The target is the superoxide reductase-like (SORL) domain of desulfoferrodoxin from Clostridia.

Target sequence: MLPSLSALFGVPIEKLLAGNLPTSFLEGNMKKSKYFICPHCGNLTLTTGDASITCCGRSLEPMTAKKAEESEKFHVEVIENDWFLTTDHPMEKENYISFVAFATGDKVQLYKQYPEWDLQLRIPKRGHGTLFWYSTTKGFFYQYL

Starting antibody Fv, numbered sequentially along each chain: VH: QVQLVQSGAEVKKPGSSVKVSCKASGGTISYTLVSWVRQAPGQGLEWMGWIRPITGSTNYAQKFQGRVIITADESSNTAYMELNSLKSEDTAVYYCAKKNYEFSEEIGRMKPHGGEIWGQGTMVTVSS VL: DIVLTQTPLSLPVSLGDQASISCRSSQSLVDSWGNPRLHWYLQKPGQSPKLLIYKVSNRASGVPDRFSGSGSGTDFTLKISRVEAEDLGVYFCSQTDYGRRYTFGAGTKLELK

Computed backbone of the complex, before any changes:
Amino acid sequence: MLPSLSALFGVPIEKLLAGNLPTSFLEGNMKKSKYFICPHCGNLTLTTGDASITCCGRSLEPMTAKKAEESEKFHVEVIENDWFLTTDHPMEKENYISFVAFATGDKVQLYKQYPEWDLQLRIPKRGHGTLFWYSTTKGFFYQYL
Amino acid sequence: QVQLVQSGAEVKKPGSSVKVSCKASGGTISYTLVSWVRQAPGQGLEWMGWIRPITGSTNYAQKFQGRVIITADESSNTAYMELNSLKSEDTAVYYCAKKNYEFSEEIGRMKPHGGEIWGQGTMVTVSS
Amino acid sequence: DIVLTQTPLSLPVSLGDQASISCRSSQSLVDSWGNPRLHWYLQKPGQSPKLLIYKVSNRASGVPDRFSGSGSGTDFTLKISRVEAEDLGVYFCSQTDYGRRYTFGAGTKLELK
């Protein structure tokens, strides 16, 4: 029975018996989601854990987000119970932010963005989390909210 | 089409204040910055400040810090610029300006229309 | 406090001429994203200014393709390939400091010889 529980939870039996479970196993933590962008078609794939992703005949690797420097961060203002987000990053036909994601422990809010549209987002302020965003020219970034 | 209509010309005495209004029609002021720019007779353009009406946040040119107050009333779709302690050098045409936006039914969001919308200008004359 | 210096201040032309107007910034306008926030406006007599070129080289809606903008760092140029009568007026460059504070150049008057 014990080996079956280890296989069911995907955790070595030794950790179950020692009472030491990986943090990710016990926490539904969407901050640890994986993001993949197809370089051919721009398709975004989000996974809750490790996965093998293929798009347009290519095996994709999860992106590693760079921490935004102060001058790169989204501007954040508070409106009642919401964050209001803006950016200095261009939103031009071939140089724009294609998506913004706000991840907390149990939720990812994904906001598709379009070229030639100003980026202005009003996001419910429901606890602290990680803001992720993808620049088509500069790559994948994060900042804490 | 979005338009900005400003209040009428004013004649003021030195030391007094003026409050110029800028009402939007055919669109909202809520999400874009509303800037105020002045132009003295025969002179160039001078930026005074902006407001983001939805948040109420402002930024003022250093020259006007402490004398200018920019506000917005979303319910009346109107921005205001108040300039205090007027001097003869404040004689100018005062403009409001904002980005042009329209609602896209296809995506359910405000879409940039390109360019900017400027008010017609308000002449403020300060003379003793 | 970024200063924009326009040259020339007056540019007499004949219709059909090429025209070139310079704007020099006291500081580099390149932001963290490499995208200068330098814009051009045209003000015709008795009218409000109108946005002509935004972010160095992008024409505003309805602006003819005879207008072009270029430049980087501290040096920027507006060119008119063939001046028409409707192009006469005063041209201003402007900038925003990462969308925070704006400044204007003194203006260049494009006028008939």

All structures and binding outcomes here are computed predictions, with no experiment behind them.

The predicted effect of heavy-chain K111V, in CDR-H3, is binding comparable to that of the starting design, which remains the running best. Lys111 lies against target Trp117, whereas valine rests on neighbouring Glu116, and heavy-chain Ser104 also leaves Trp117. The long, charged side chain appears dispensable.

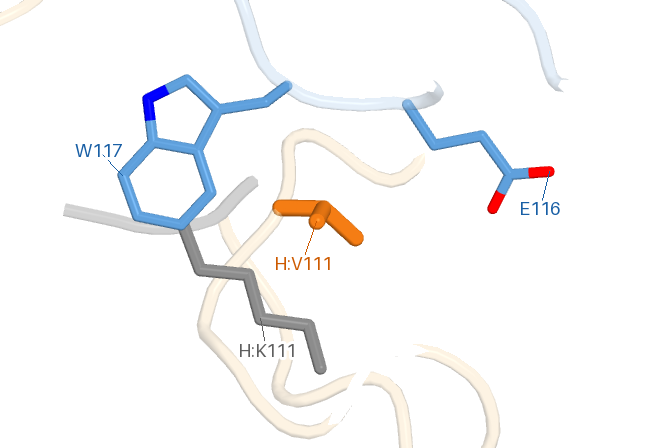
Heavy-chain K111V beside target Glu116 and Trp117, with the old side chain gray, the new one orange and target residues blue. Dashes in these pictures mark polar contacts in a single prediction; the discussion ignores those that don't recur across predictions.

Think of heavy-chain Y31H/T55R as a large downgrade to predicted binding. In the running best, Tyr31 of CDR-H1 touches target Phe84, while Thr55 of CDR-H2 hydrogen-bonds to target Glu77 and fits against Ile79 and Phe84. Arginine may be too bulky there, but the mutant cannot be placed reliably, and neither edit can be blamed alone.

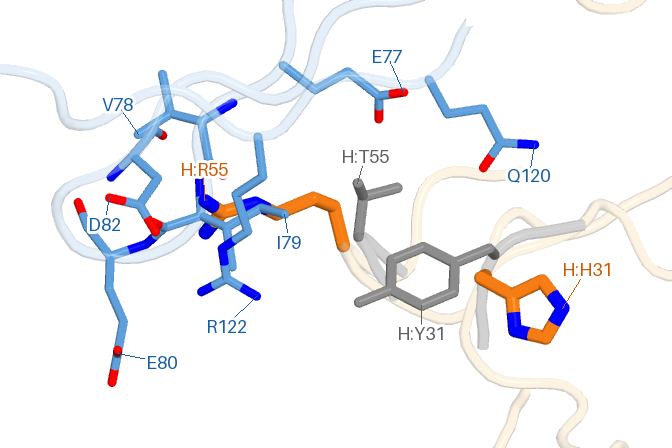
Heavy-chain Y31H/T55R laid onto the earlier pose, near target Glu77, Ile79 and Gln120.

The light-chain R37F/R100E mutant is predicted to lose much of its affinity, and its position on the target is uncertain. Arg37 of CDR-L1 donates a hydrogen bond to the backbone of target Asp88, which a phenyl ring cannot do. Arg100 of CDR-L3 has no persistent contact. Removing both positive charges and adding a negative one plausibly disfavors this acidic spot.

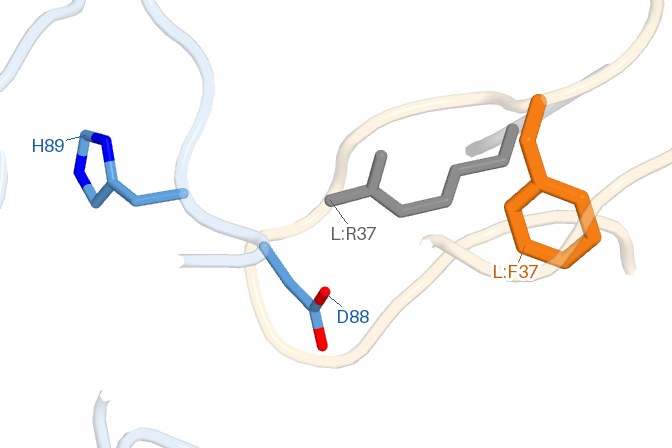
Light-chain R37F beside target Asp88 and His89.

With light-chain D31E, binding is expected to stay level with the running best. Asp31 of CDR-L1 only grazes target Asp88, and glutamate finds no lasting partner. Light-chain Arg100 gains a hydrogen bond to target His75, perhaps offsetting contacts that CDR-L1 loses at target Ser71, Pro90 and the Asp88 backbone. The edit is not kept.

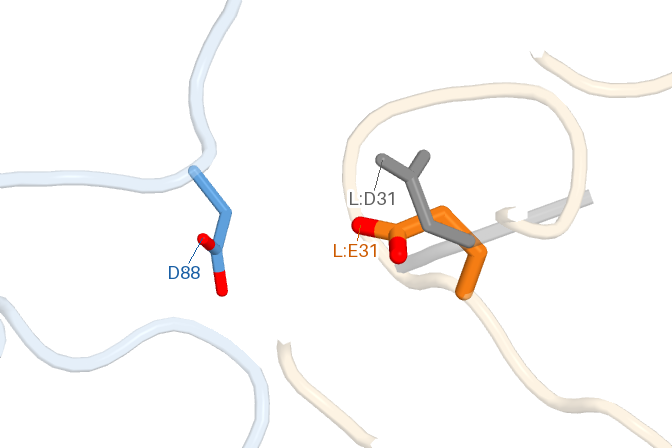
Light-chain D31E beside target Asp88.

Relative to the running best, heavy-chain S57D makes the modelled interaction far weaker. Ser57 of CDR-H2 hydrogen-bonds to target Glu77, so aspartate would replace a donor with a like charge. Repulsion is the likely cause, although the mutant yields no dependable structure to confirm it.

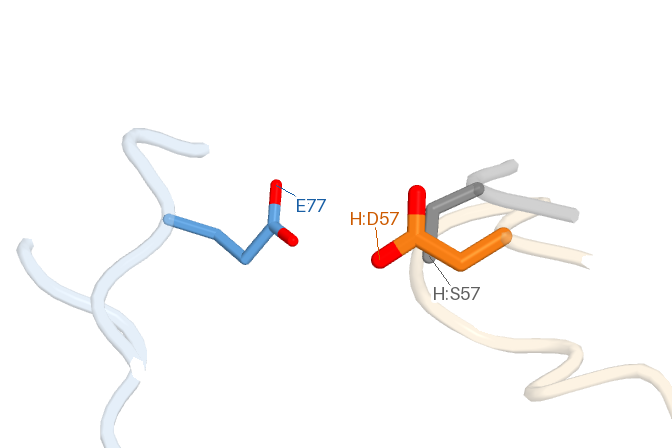
Heavy-chain S57D beside target Glu77.

The computed effect of heavy-chain S57R on binding is roughly neutral. Arginine lies against target Glu77 without serine's hydrogen bond or a new salt bridge, and heavy-chain Ser104 loses touch with target Trp117. Avoiding negative charge at position 57 thus seems to matter more than keeping the bond. Serine stays.

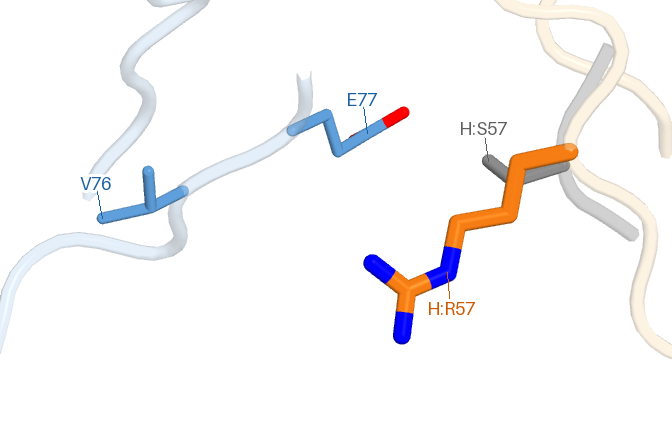
Heavy-chain S57R beside target Val76 and Glu77.

Think of heavy-chain M110F with light-chain W33L as a downgrade to predicted binding. Met110 of CDR-H3 merely brushes target Trp117, but Trp33 of CDR-L1 nestles among target Glu72, Asp88, His89, Pro90, Lys138 and Phe141. Leucine probably cannot cover that surface, though the paired edits and an uncertain binding mode leave the cause open.

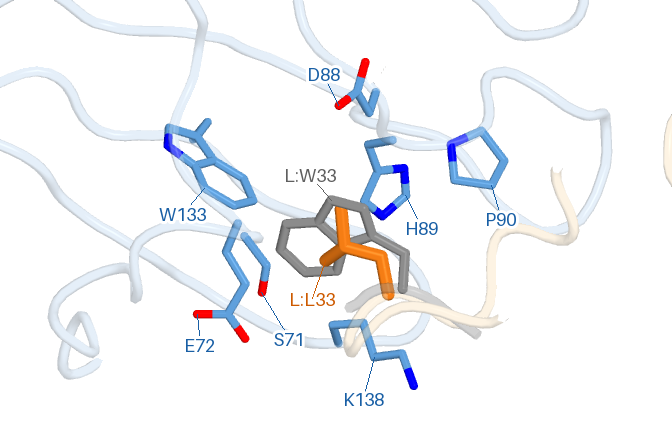
Light-chain W33L among target Glu72, Asp88, His89, Pro90 and Lys138.

The heavy-chain P112K mutant gains predicted affinity and becomes the running best. Pro112 of CDR-H3 simply rests on target Glu116 and Trp117. Lysine hydrogen-bonds to the backbone of target Met91 and lies along Met91, Trp117 and Asp118. Its main chain also bonds to that of Glu116, plausibly using the amide hydrogen that proline lacks.

Nearby, heavy-chain Met110 gains a main-chain hydrogen bond with target Asp118, and light-chain Lys55 forms a salt bridge with target Glu92. These gains apparently outweigh the loss of the bonds from heavy-chain Lys99 and Tyr101 to Asp118, and of heavy-chain Ser104's contact with Trp117.

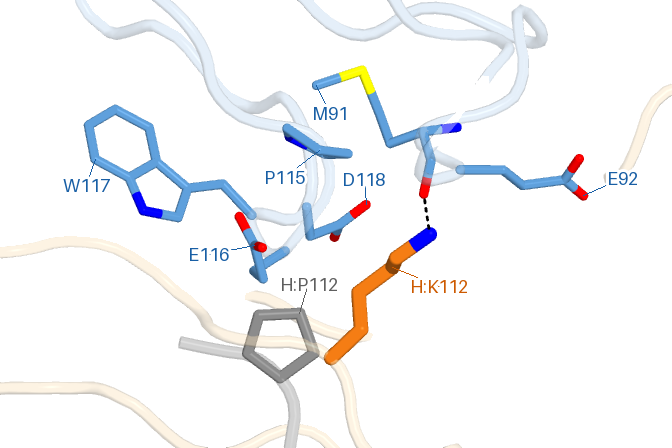
Heavy-chain P112K beside target Met91, Glu116, Trp117 and Asp118.

Once heavy-chain M110V and light-chain Y102I are added, binding is expected to increase, and both are carried forward. Valine keeps the main-chain bond to target Asp118 and now also packs against that residue, perhaps because its branched side chain suits an extended backbone. Light-chain position 102 has no stable target contact before or after, but an indirect contribution cannot be excluded.

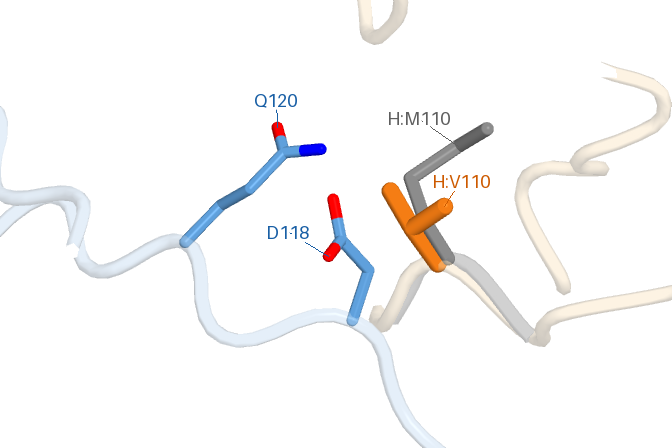
Heavy-chain M110V beside target Asp118 and Gln120.

Relative to the running best, light-chain D31N/R100V makes the predicted interaction much weaker. Arg100 by now forms a salt bridge with target Asp88, which valine forfeits, while Asn31 gains a hydrogen bond to the Asp88 backbone. Heavy-chain contacts also shift, with Ile107 and Arg109 leaving target Trp117. The lost bridge is a plausible cause, though not an isolated one.

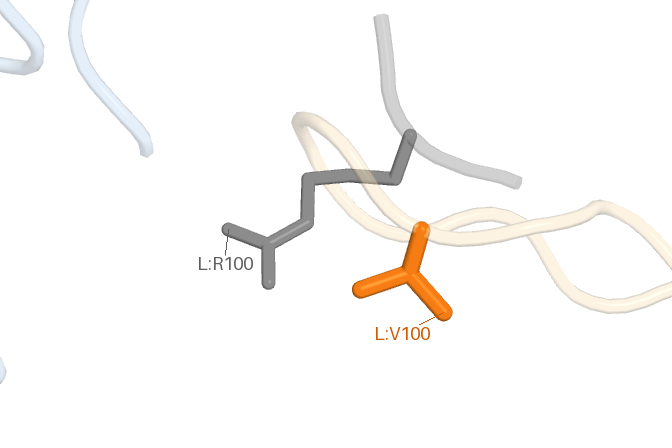
Light-chain R100V, with the old binder laid onto the new pose and no target residue near enough to draw.

The effect of heavy-chain T55N/K112N is a large drop in modelled binding. Asn55 keeps the hydrogen bond to target Glu77 and the contact with Ile79, but no longer packs against Glu77 or Phe84. Asn112 hardly reaches target Asp118 and lacks lysine's bonds to the backbone of Met91, Pro115 and Glu116. Poorer nonpolar packing and shorter reach may both contribute.

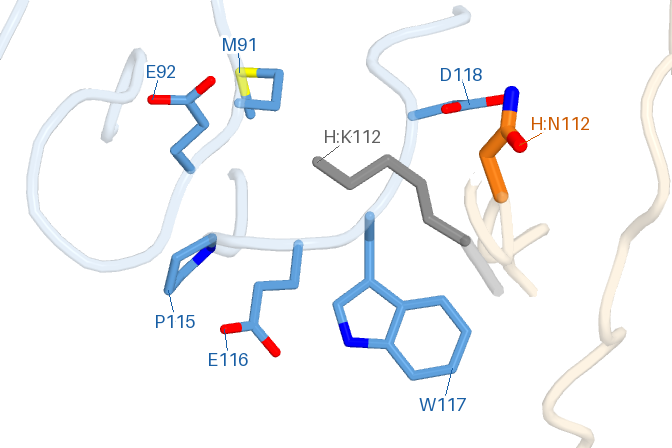
Heavy-chain K112N beside target Met91, Pro115, Glu116 and Asp118.

Think of heavy-chain Y31L/I54V as a severe downgrade to computed binding. Leu31 preserves the main-chain hydrogen bond that tyrosine now makes to target Gln120. In CDR-H2, Ile54 spans target Ile79 and Phe84, but the smaller valine reaches only Phe84. Heavy-chain Tyr101 also slips off target Asp118. Reduced hydrophobic cover may be responsible, as may the missing aromatic ring.

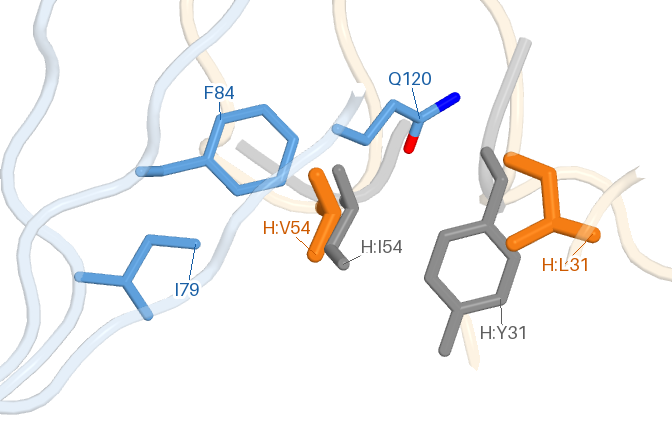
Heavy-chain Y31L/I54V beside target Ile79, Phe84 and Gln120.

The light-chain D31N mutant loses predicted affinity. Both side chains only skim target Asp88, so direct contacts do not explain the result. Other light-chain contacts are gained, but the losses include heavy-chain Thr55 against target Ile79 and heavy-chain Ser57's bond to target Glu77. Since glutamate is tolerated in the starting design, negative charge here may help organize the loops. The larger decline with D31N/R100V suggests that removing Arg100 has its own cost.

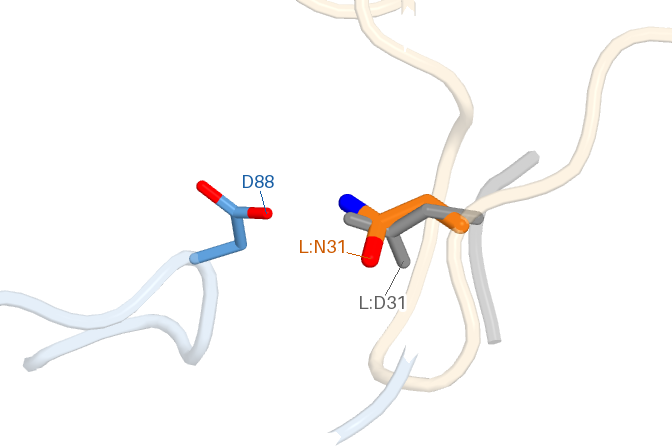
Light-chain D31N beside target Asp88.

With heavy-chain Y101G and light-chain V30L, binding is expected to decrease. Tyr101 of CDR-H3 leans on target Asp118; glycine gives up this contact, and heavy-chain Val110 stops packing there too. Light-chain position 30 makes no regular contact in either form. A looser CDR-H3 is a reasonable inference, although the edits are not separated.

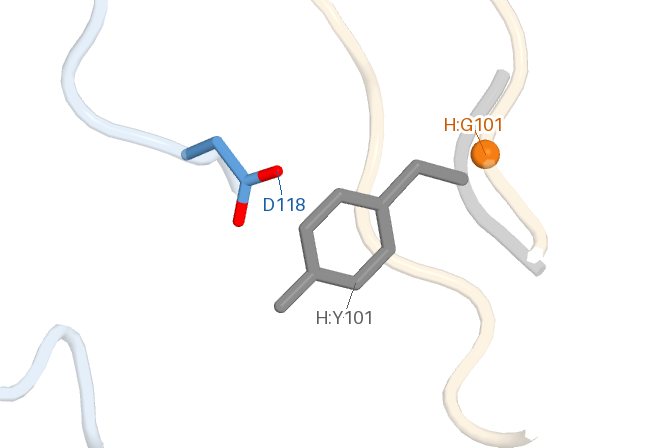
Heavy-chain Y101G beside target Asp118.

Relative to the running best, heavy-chain S104N makes the predicted interaction neither stronger nor weaker. Neither small polar residue engages the target consistently from this CDR-H3 position, and serine is retained.

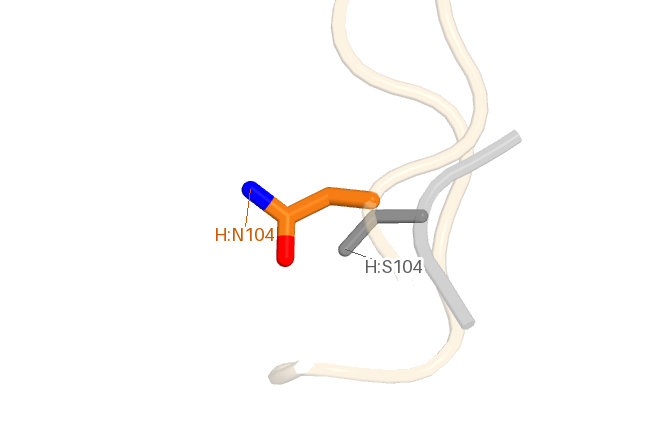
Heavy-chain S104N, with no target residue near enough to draw.

The predicted effect of light-chain N35S/G99Y is improved binding, and both edits are kept. Serine gives up the contact of Asn35, in CDR-L1, with target Pro90, and position 99 of CDR-L3 has no enduring contact as glycine or tyrosine. Local contacts therefore do not explain the gain. It may reflect a subtle repositioning, since heavy-chain Arg52 and Ser57 now pack against target Glu77, and heavy-chain Val110 against target Gln120.

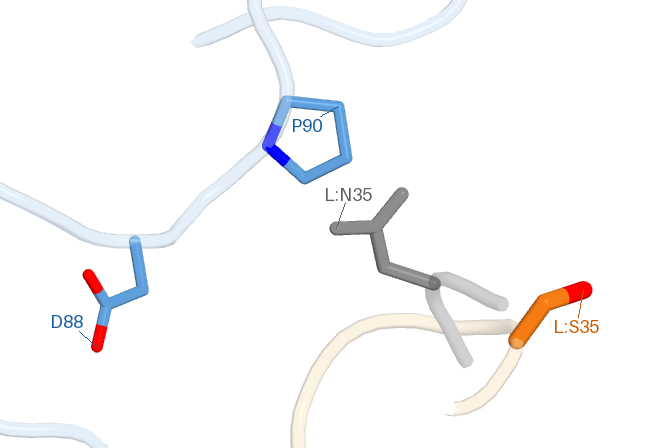
Light-chain N35S beside target Asp88 and Pro90.

The overall best design combines heavy-chain M110V/P112K with light-chain N35S/G99Y/Y102I. Its interface is confidently modelled, and it is predicted to bind far better than the starting design.

Final sequence: VH: QVQLVQSGAEVKKPGSSVKVSCKASGGTISYTLVSWVRQAPGQGLEWMGWIRPITGSTNYAQKFQGRVIITADESSNTAYMELNSLKSEDTAVYYCAKKNYEFSEEIGRVKKHGGEIWGQGTMVTVSS VL: DIVLTQTPLSLPVSLGDQASISCRSSQSLVDSWGSPRLHWYLQKPGQSPKLLIYKVSNRASGVPDRFSGSGSGTDFTLKISRVEAEDLGVYFCSQTDYYRRITFGAGTKLELK

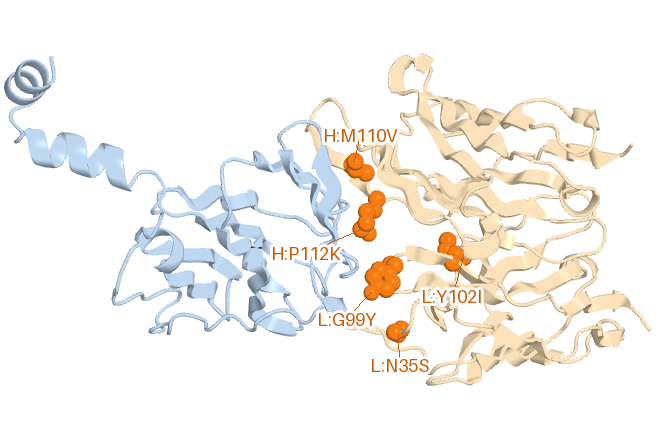
The final complex, with the target pale blue, the binder pale orange and the changed side chains as orange spheres.

The predictions favor a binder that engages three regions of this target. Around target Glu77, Ile79 and Phe84, they favor positive charge and hydrogen-bond donors beside branched nonpolar groups, as supplied by heavy-chain Arg52, Ile54, Thr55 and Ser57. At target Met91 and Glu116 to Asp118, they favor main-chain pairing through heavy-chain Val110 and Lys112, with lysine's long reach to Met91 and packing from heavy-chain Tyr101, Ile107 and Arg109. Around target Asp88, they favor the broad ring of light-chain Trp33 and salt bridges from light-chain Arg37 and Arg100.

The clearest things to avoid are aspartate at heavy-chain position 57 and replacing the acid at light-chain position 31 with asparagine. Paired edits also argue, less directly, against removing those light-chain arginines, replacing heavy-chain Tyr31 or Thr55, and shrinking light-chain Trp33 or heavy-chain Ile54, Tyr101 or Lys112.